# Substitutions in a nanobody designed against putative nuclease p44

A tryptophan on a β-strand is the most distinctive residue of this site on putative nuclease p44, a protein from Clostridia. A glutamate-rich helix lies to one side of it, and a lysine in a loop just precedes it.

Target sequence: MREKVIEQKLRIEVKAKGGLALKFTSPGMAGVPDRIVLTSDGRVYFVELKAPGKHLSPRQVKISCLLEKLGHKVWVIDCLEKVEEFVDEIYSP

Starting nanobody: QVQLVESGGGLVQVGGSLRLSCVVSGSPFSLADHGWYRQAPGKRREMVADITDIGIITYAGSVKGRFTISRDNAKKTSYLQMNNVKPEDTGVYYCRLQLSRDYWGQGTQVTVSS

Structure prediction before any mutation:
């Protein structure tokens, strides 16, 4: 299963809930999460997408640690089931 | 509903060992970060150990080298192995599950005696 299939499901399911899953880049900083998820009630989630069996690079691990220290969890999603669980979790009442 | 149930607390002698467990239900456990916190009488609740969903581990300086955090996603359980315990380790130990919000257990008492 390719990362593109996982990305597409994330984007579609977040959009169906009234949110946006946007590509996230930082030209001056390697290893930032792939995606930023925005909800209609003003919440923000950082998401790293991986093809199954792929792992975060050392730089991605370092940036995830930095974001965690700033109070921002990096959600690592590597399969379609985890997309569904993530969307259900962030939209649960 | 998300539920966290700590177990394994009790009385332990200085230099001894104790293993705490936190069983989680009603959540996507594998997506969560997990932690153990403790609170001694008259003190603030403090972080003891944290393990992210991808296995990144952080310890408080006071327990580093003595305590080990781990997780078992299949059993939806987080563990804190406490070795070479000291009197200052006495307190109520709480497990924390971090998802879109924080979930806390009710706590388990650990008392270190000489």

Numbering runs sequentially along each chain rather than following an antibody scheme. All structures, and all gains, losses and ties in affinity, were computed rather than measured.

In the starting design, the binder's Leu31 and Leu99 both rested against that tryptophan, target Trp75. Binder Asp33 and Asp53 paired with target Lys73, and binder Ser100 hydrogen-bonded to target Glu89. Each variant was built on the best design so far.

## Aspartate 102 to serine

Changing aspartate 102 to serine left predicted affinity about where it started. Neither side chain at this CDR3 position made lasting contact with the target, which probably explains why removing the charge mattered so little. Aspartate stayed.

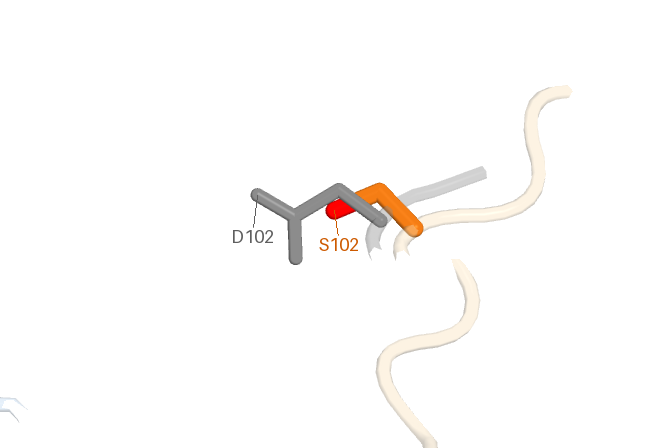
Aspartate 102 to serine, with the old side chain gray and the new one orange; target residues, blue in these close-ups, are too distant to be drawn here. In every panel, a dashed line is a polar contact in that particular model; the text follows the consensus of the predictions, so the two can differ.

## Proline 28 to glycine and serine 100 to alanine

With proline 28 changed to glycine and serine 100 to alanine, the complex was predicted to bind more tightly. In CDR3, Ala100 gave up serine's side-chain hydrogen bond to target Glu89 but kept the backbone one, and added packing against target Trp75 and Ile90. A methyl group plausibly suited those nonpolar neighbors better than a hydroxyl.

In CDR1, Gly28 only grazed target Glu85, where proline had packed, and binder Ser27 took up that contact. Binder Tyr103 gained packing and a hydrogen bond with target Glu89, while binder Asp53 lost its salt bridge. Neither substitution could be credited alone, and both were carried forward.

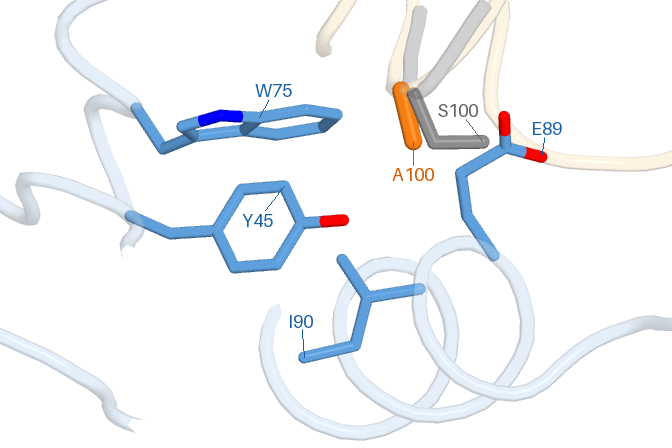
Serine 100 to alanine, with target Tyr45, Trp75, Glu89 and Ile90.

## Leucine 99 to glutamate

Leucine 99 to glutamate was a strongly affinity-reducing substitution in the model. This CDR3 leucine had lain against target Trp75 and Glu89, whereas the variant yielded no reliable binding arrangement. Losing a well-fitted nonpolar side chain was a likely cause, perhaps compounded by placing one acid beside another. Leucine was retained.

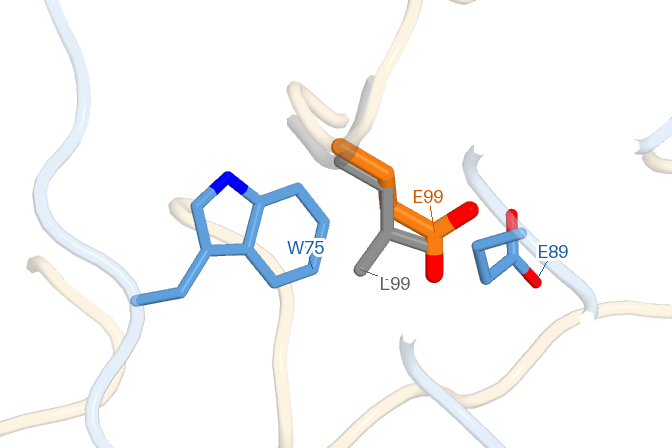
Leucine 99 to glutamate, with target Trp75 and Glu89.

## Alanine 100 to phenylalanine

Alanine 100 to phenylalanine brought a steep predicted decline from the best design so far. The binder could no longer be placed with confidence. Alanine had sat against target Trp75, Glu89 and Ile90, close enough for a backbone hydrogen bond, and an aromatic ring may have been too large for that space.

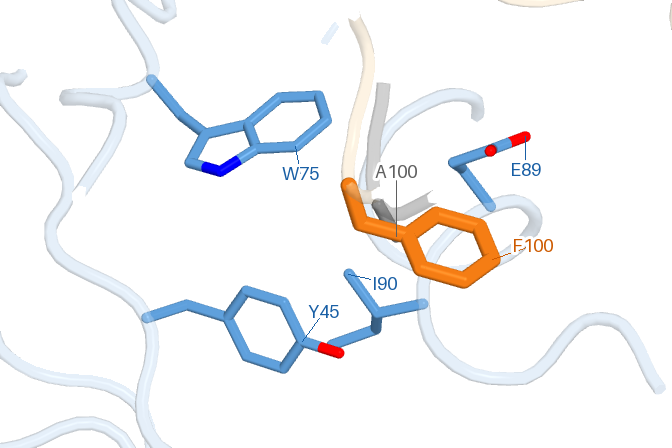
Alanine 100 to phenylalanine, with target Tyr45, Trp75, Glu89 and Ile90.

## Serine 30 to lysine and glutamine 98 to aspartate

The variant combining serine 30 to lysine with glutamine 98 to aspartate was predicted to bind far less tightly. In CDR1, a glancing serine contact became lysine packing against target Lys82, bringing two positive groups together. In CDR3, Asp98 merely brushed target Lys73, as glutamine had, so its charge found no partner. Binder Ala100 also lost contact with target Trp75. Either substitution could have been costly, and neither was kept.

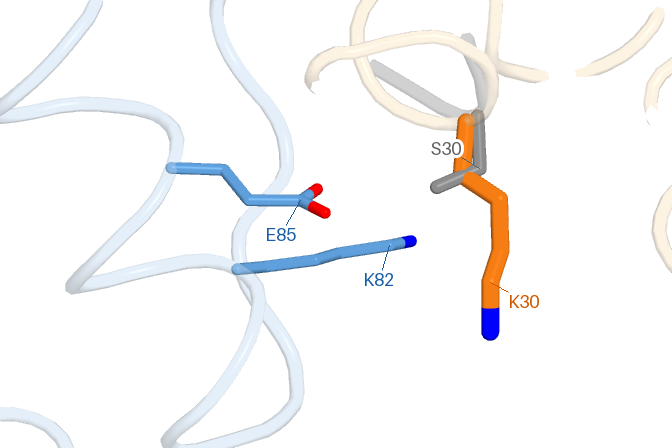
Serine 30 to lysine, with target Lys82 and Glu85.

## Glutamine 98 to arginine

Glutamine 98 to arginine was computed to enhance affinity. Where glutamine had only skimmed target Lys73, arginine packed against it, formed a salt bridge with target Glu68 and hydrogen-bonded to the backbone of target Gly71. Its reach and positive charge apparently outweighed the loss of binder Ala100's contact with target Trp75. This became the best design so far.

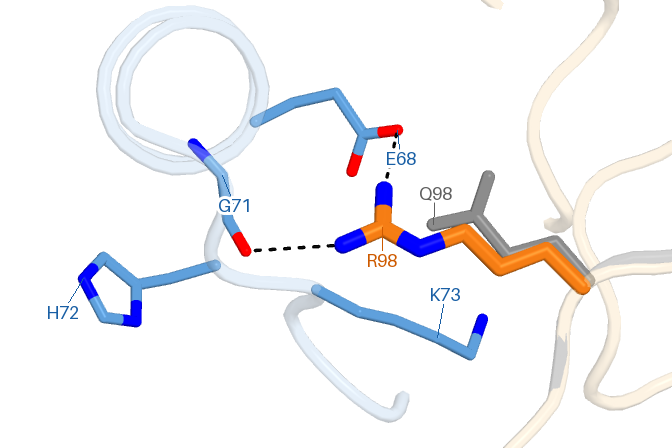
Glutamine 98 to arginine, with target Glu68, Gly71, His72 and Lys73.

## Leucine 31 to isoleucine and alanine 100 to isoleucine

Changing both leucine 31 and alanine 100 to isoleucine lowered predicted affinity. In CDR1, Ile31 preserved leucine's backbone hydrogen bond to target Lys73 and its packing on target Trp75, Lys82, Glu85 and Phe86. Ile100 added contacts with target Tyr45 and Trp75.

Elsewhere, binder Gly28 and Asp53 gained polar contacts, but binder Ser27 left target Glu85 and binder Arg98 lost its bond to target Gly71. These shifts gave no clear explanation, though isoleucine's branch near the backbone may have fitted poorly at either position. The pair was dropped.

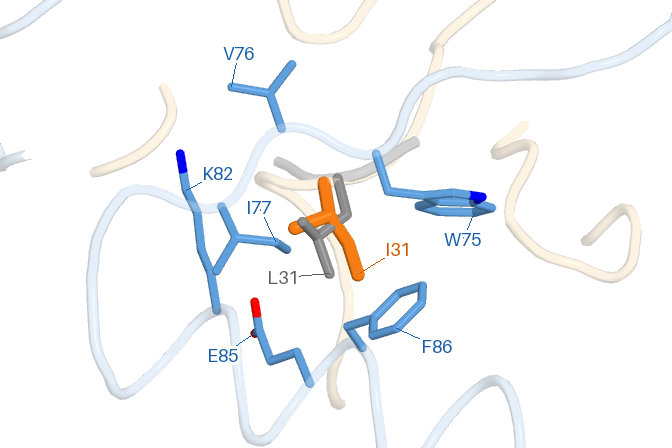
Leucine 31 to isoleucine, with target Trp75, Lys82, Glu85 and Phe86 among the residues drawn.

## Aspartate 33 to asparagine

With aspartate 33 changed to asparagine, the complex was expected to bind about as tightly as the best design so far. This CDR1 aspartate had paired with target Lys73 while sitting near the like-charged target Glu68. Neutral asparagine hydrogen-bonded to both, so relief from repulsion may have offset the lost salt bridge. Binder Asp53 regained its bridge, and binder Arg98 lost its bond to target Gly71. Aspartate remained.

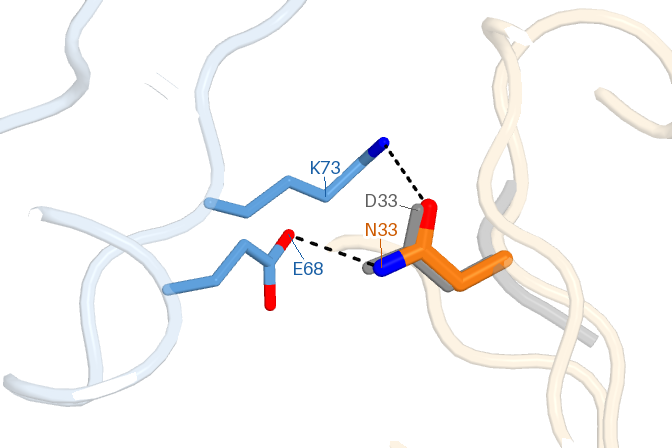
Aspartate 33 to asparagine, with target Glu68 and Lys73.

## Glycine 28 to aspartate and aspartate 53 to leucine

Glycine 28 to aspartate together with aspartate 53 to leucine sharply reduced modelled affinity. Asp28 pressed against target Glu85, a probable source of repulsion. In CDR2, Leu53 packed on target Val76, which aspartate had hardly reached, but binder Ile54 lost that same contact. Binder Ser27 and Ile56 also lost packing, although binder Ser30 gained a hydrogen bond to target Lys82. The two effects could not be separated, and both substitutions were discarded.

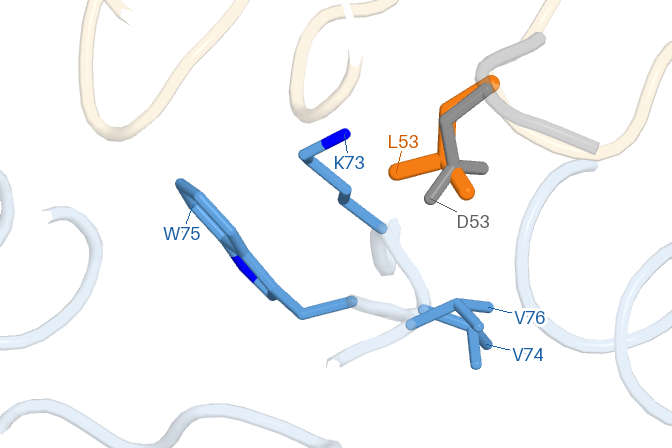
Aspartate 53 to leucine, with target Lys73, Val74, Trp75 and Val76.

## Isoleucine 56 to tyrosine

Isoleucine 56 to tyrosine produced no real departure in predicted affinity. The CDR2 tyrosine kept isoleucine's contact with target Cys65 but lost target Val61, which binder Ile54 picked up. Binder Asp53 again paired with target Lys73. The packing seemed to be redistributed rather than improved, and isoleucine stayed.

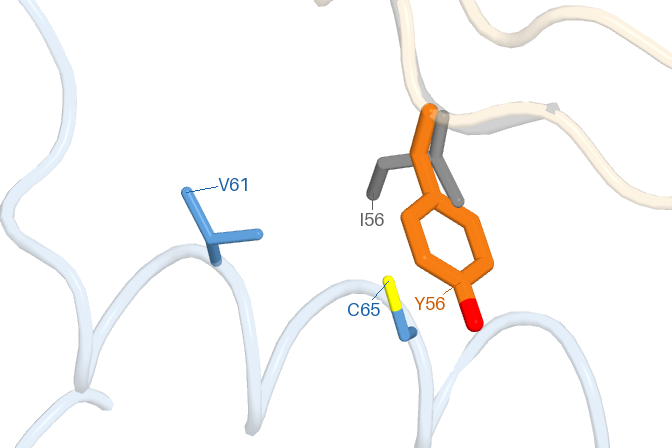
Isoleucine 56 to tyrosine, with target Val61 and Cys65.

## Serine 30 to tyrosine

The serine 30 to tyrosine variant was predicted to bind less tightly than the best design so far. Like serine, the ring scarcely touched target Lys82. Binder Asp53 gained its salt bridge and binder Ala100 reached target Tyr45, so the contacts did not explain the decline. Serine was retained.

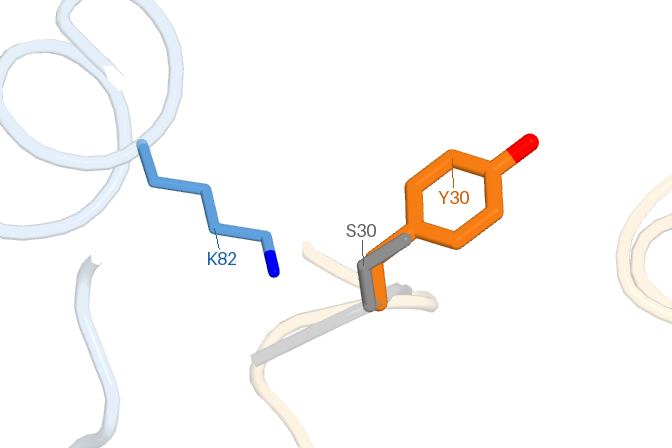
Serine 30 to tyrosine, with target Lys82.

## Arginine 101 to phenylalanine and tyrosine 103 to arginine

Arginine 101 to phenylalanine with tyrosine 103 to arginine, both in CDR3, reduced computed affinity. Phe101 lost arginine's hydrogen bond to the backbone of target Pro93 and bonded to target Glu89 through its own backbone. Arg103 replaced tyrosine's packing and hydrogen bond at target Glu89 with a salt bridge. Binder Asp53 and Ala100 gained contacts too. Exposed ion pairs compete with water and may have been poor compensation, but neither substitution was isolated. Neither was kept.

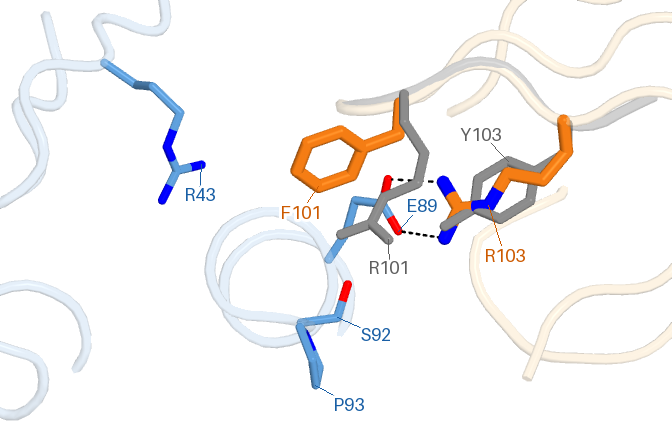
Arginine 101 to phenylalanine and tyrosine 103 to arginine, with target Arg43, Glu89, Ser92 and Pro93.

## Glycine 28 to threonine and arginine 98 to isoleucine

Glycine 28 to threonine plus arginine 98 to isoleucine caused a large fall in predicted affinity. Thr28 packed on target Glu85 in place of binder Ser27. Short, nonpolar Ile98 made neither of arginine's bonds to target Glu68 and Gly71, and only grazed target Lys73. Binder Tyr103 lost its hydrogen bond, while binder Asp53 recovered its bridge. Given arginine's earlier benefit, its removal probably contributed, though threonine may have as well. The pair was set aside.

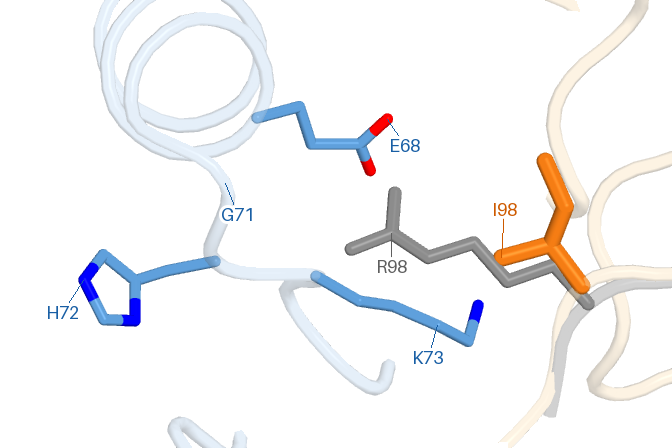
Arginine 98 to isoleucine, with target Glu68, Gly71, His72 and Lys73.

## Leucine 99 to lysine

With leucine 99 changed to lysine, the complex was predicted to bind much less tightly. Lysine still lay against target Trp75 and Glu89, and even formed a salt bridge with the latter. Elsewhere, binder Asp53 gained its bridge and binder Ser27 lost its packing. Since both charges had now fared badly here, leucine's nonpolar fit seemed to matter more than pairing with the nearby acid.

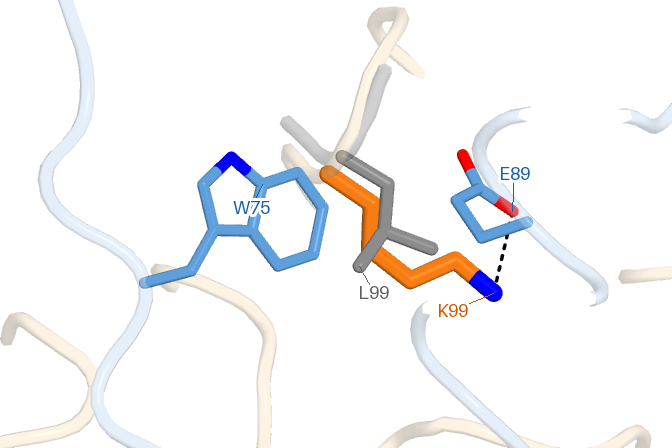
Leucine 99 to lysine, with target Trp75 and Glu89.

## Leucine 31 to tyrosine and tyrosine 103 to glutamate

Leucine 31 to tyrosine combined with tyrosine 103 to glutamate was strongly affinity-reducing in the model. No dependable complex emerged. Tyr31 may have crowded the space between target Trp75 and the helix, while Glu103 put an acid where tyrosine had bonded to target Glu89. This variant alone could not distinguish those causes.

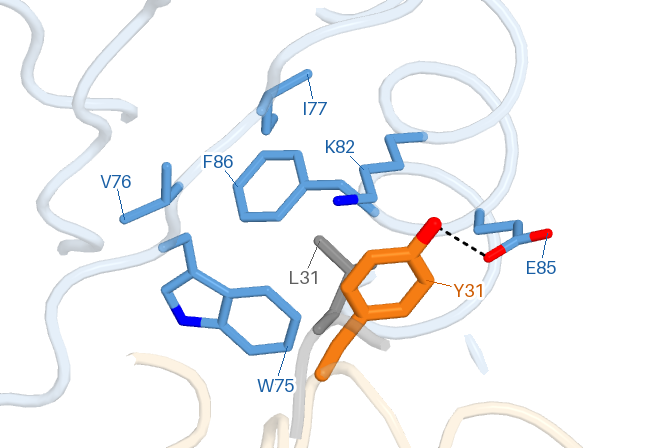
Leucine 31 to tyrosine in the double variant, with target Trp75, Lys82, Glu85 and Phe86 among the residues drawn.

## Leucine 31 to tyrosine

Leucine 31 to tyrosine on its own also fell far below the best design so far in predicted affinity. Again the binder had no convincing placement. Leucine's niche among target Trp75, Lys82, Glu85 and Phe86 was probably too tight for the ring. This substitution was enough to account for the preceding result, leaving the effect of Glu103 unknown.

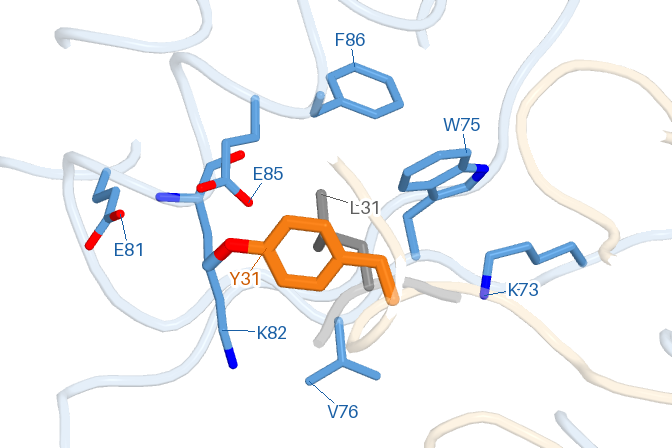
Leucine 31 to tyrosine alone, with target Lys73, Trp75, Lys82, Glu85 and Phe86 among the residues drawn.

## Leucine 99 to isoleucine

The leucine 99 to isoleucine variant was expected to bind far less tightly. Although the two side chains are isomers, leucine's packing on target Trp75 and Glu89 gave way to an unresolved binding arrangement. Together with the glutamate and lysine results, this suggested a need for leucine's particular shape as well as its hydrophobicity. Leucine stayed.

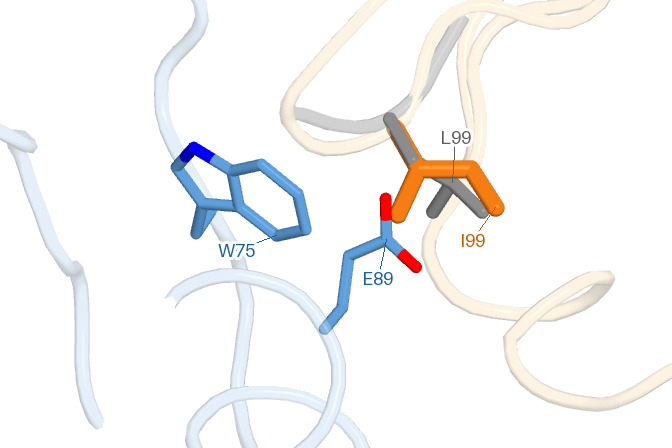
Leucine 99 to isoleucine, with target Trp75 and Glu89.

## Aspartate 53 to serine

Aspartate 53 to serine enhanced predicted affinity. In the best design so far, aspartate had only brushed target Lys73, Val74 and Val76, and its salt bridge had come and gone among the variants. Serine hydrogen-bonded to target Lys73, although binder Ile56 lost contact with target Val61. A small neutral group may have been easier to accommodate near the valines than a poorly paired charge. The substitution was kept.

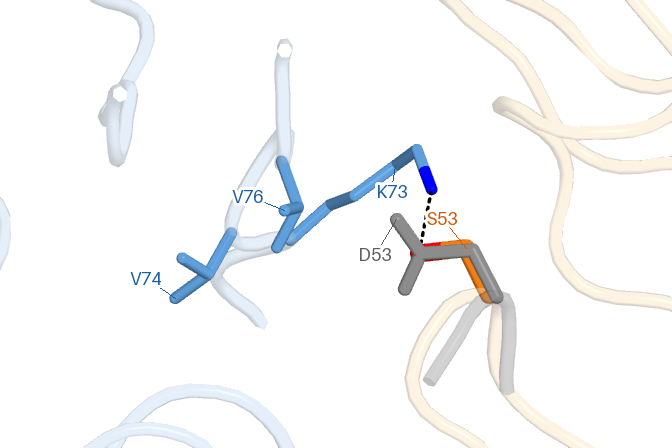
Aspartate 53 to serine, with target Lys73, Val74 and Val76.

## The final design

The best design overall carried proline 28 to glycine, aspartate 53 to serine, glutamine 98 to arginine and serine 100 to alanine. It was predicted to bind far better than the starting nanobody, with a confidently modelled interface.

Final nanobody: QVQLVESGGGLVQVGGSLRLSCVVSGSGFSLADHGWYRQAPGKRREMVADITSIGIITYAGSVKGRFTISRDNAKKTSYLQMNNVKPEDTGVYYCRLRLARDYWGQGTQVTVSS

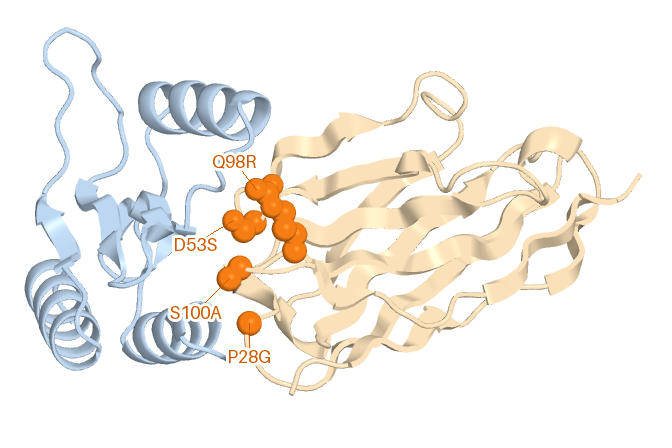
The whole final complex, with the target pale blue, the binder pale orange and side chains that differ from the start as orange spheres.

## What this target wants from a binder

The predictions favored leucines at binder positions 31 and 99, both against target Trp75. Tyrosine at 31 was very costly, as was every replacement tried at 99. At binder position 100 they favored a small side chain, with alanine packing on target Tyr45 and Ile90 and its backbone bonding to target Glu89.

Around that core, they favored arginine at binder position 98, reaching target Glu68 and Gly71, and a small neutral hydrogen-bonding residue at 53, facing target Lys73. Binder position 33 accepted aspartate or asparagine. Binder Ile54 and Ile56 supplied nonpolar packing, while binder Arg101 and Tyr103 bonded to the target's C-terminal backbone and Glu89. Positions 56 and 102 tolerated the substitutions tried.

The predictions argued against aromatic rings at binder positions 30, 31 and 100 and against charges at 99. Less certainly, because the evidence came from paired substitutions, they favored glycine at 28 and avoiding like charges beside target Lys82 and Glu85. An added salt bridge did not by itself predict tighter binding, particularly when it came at the expense of leucine's fit against target Trp75.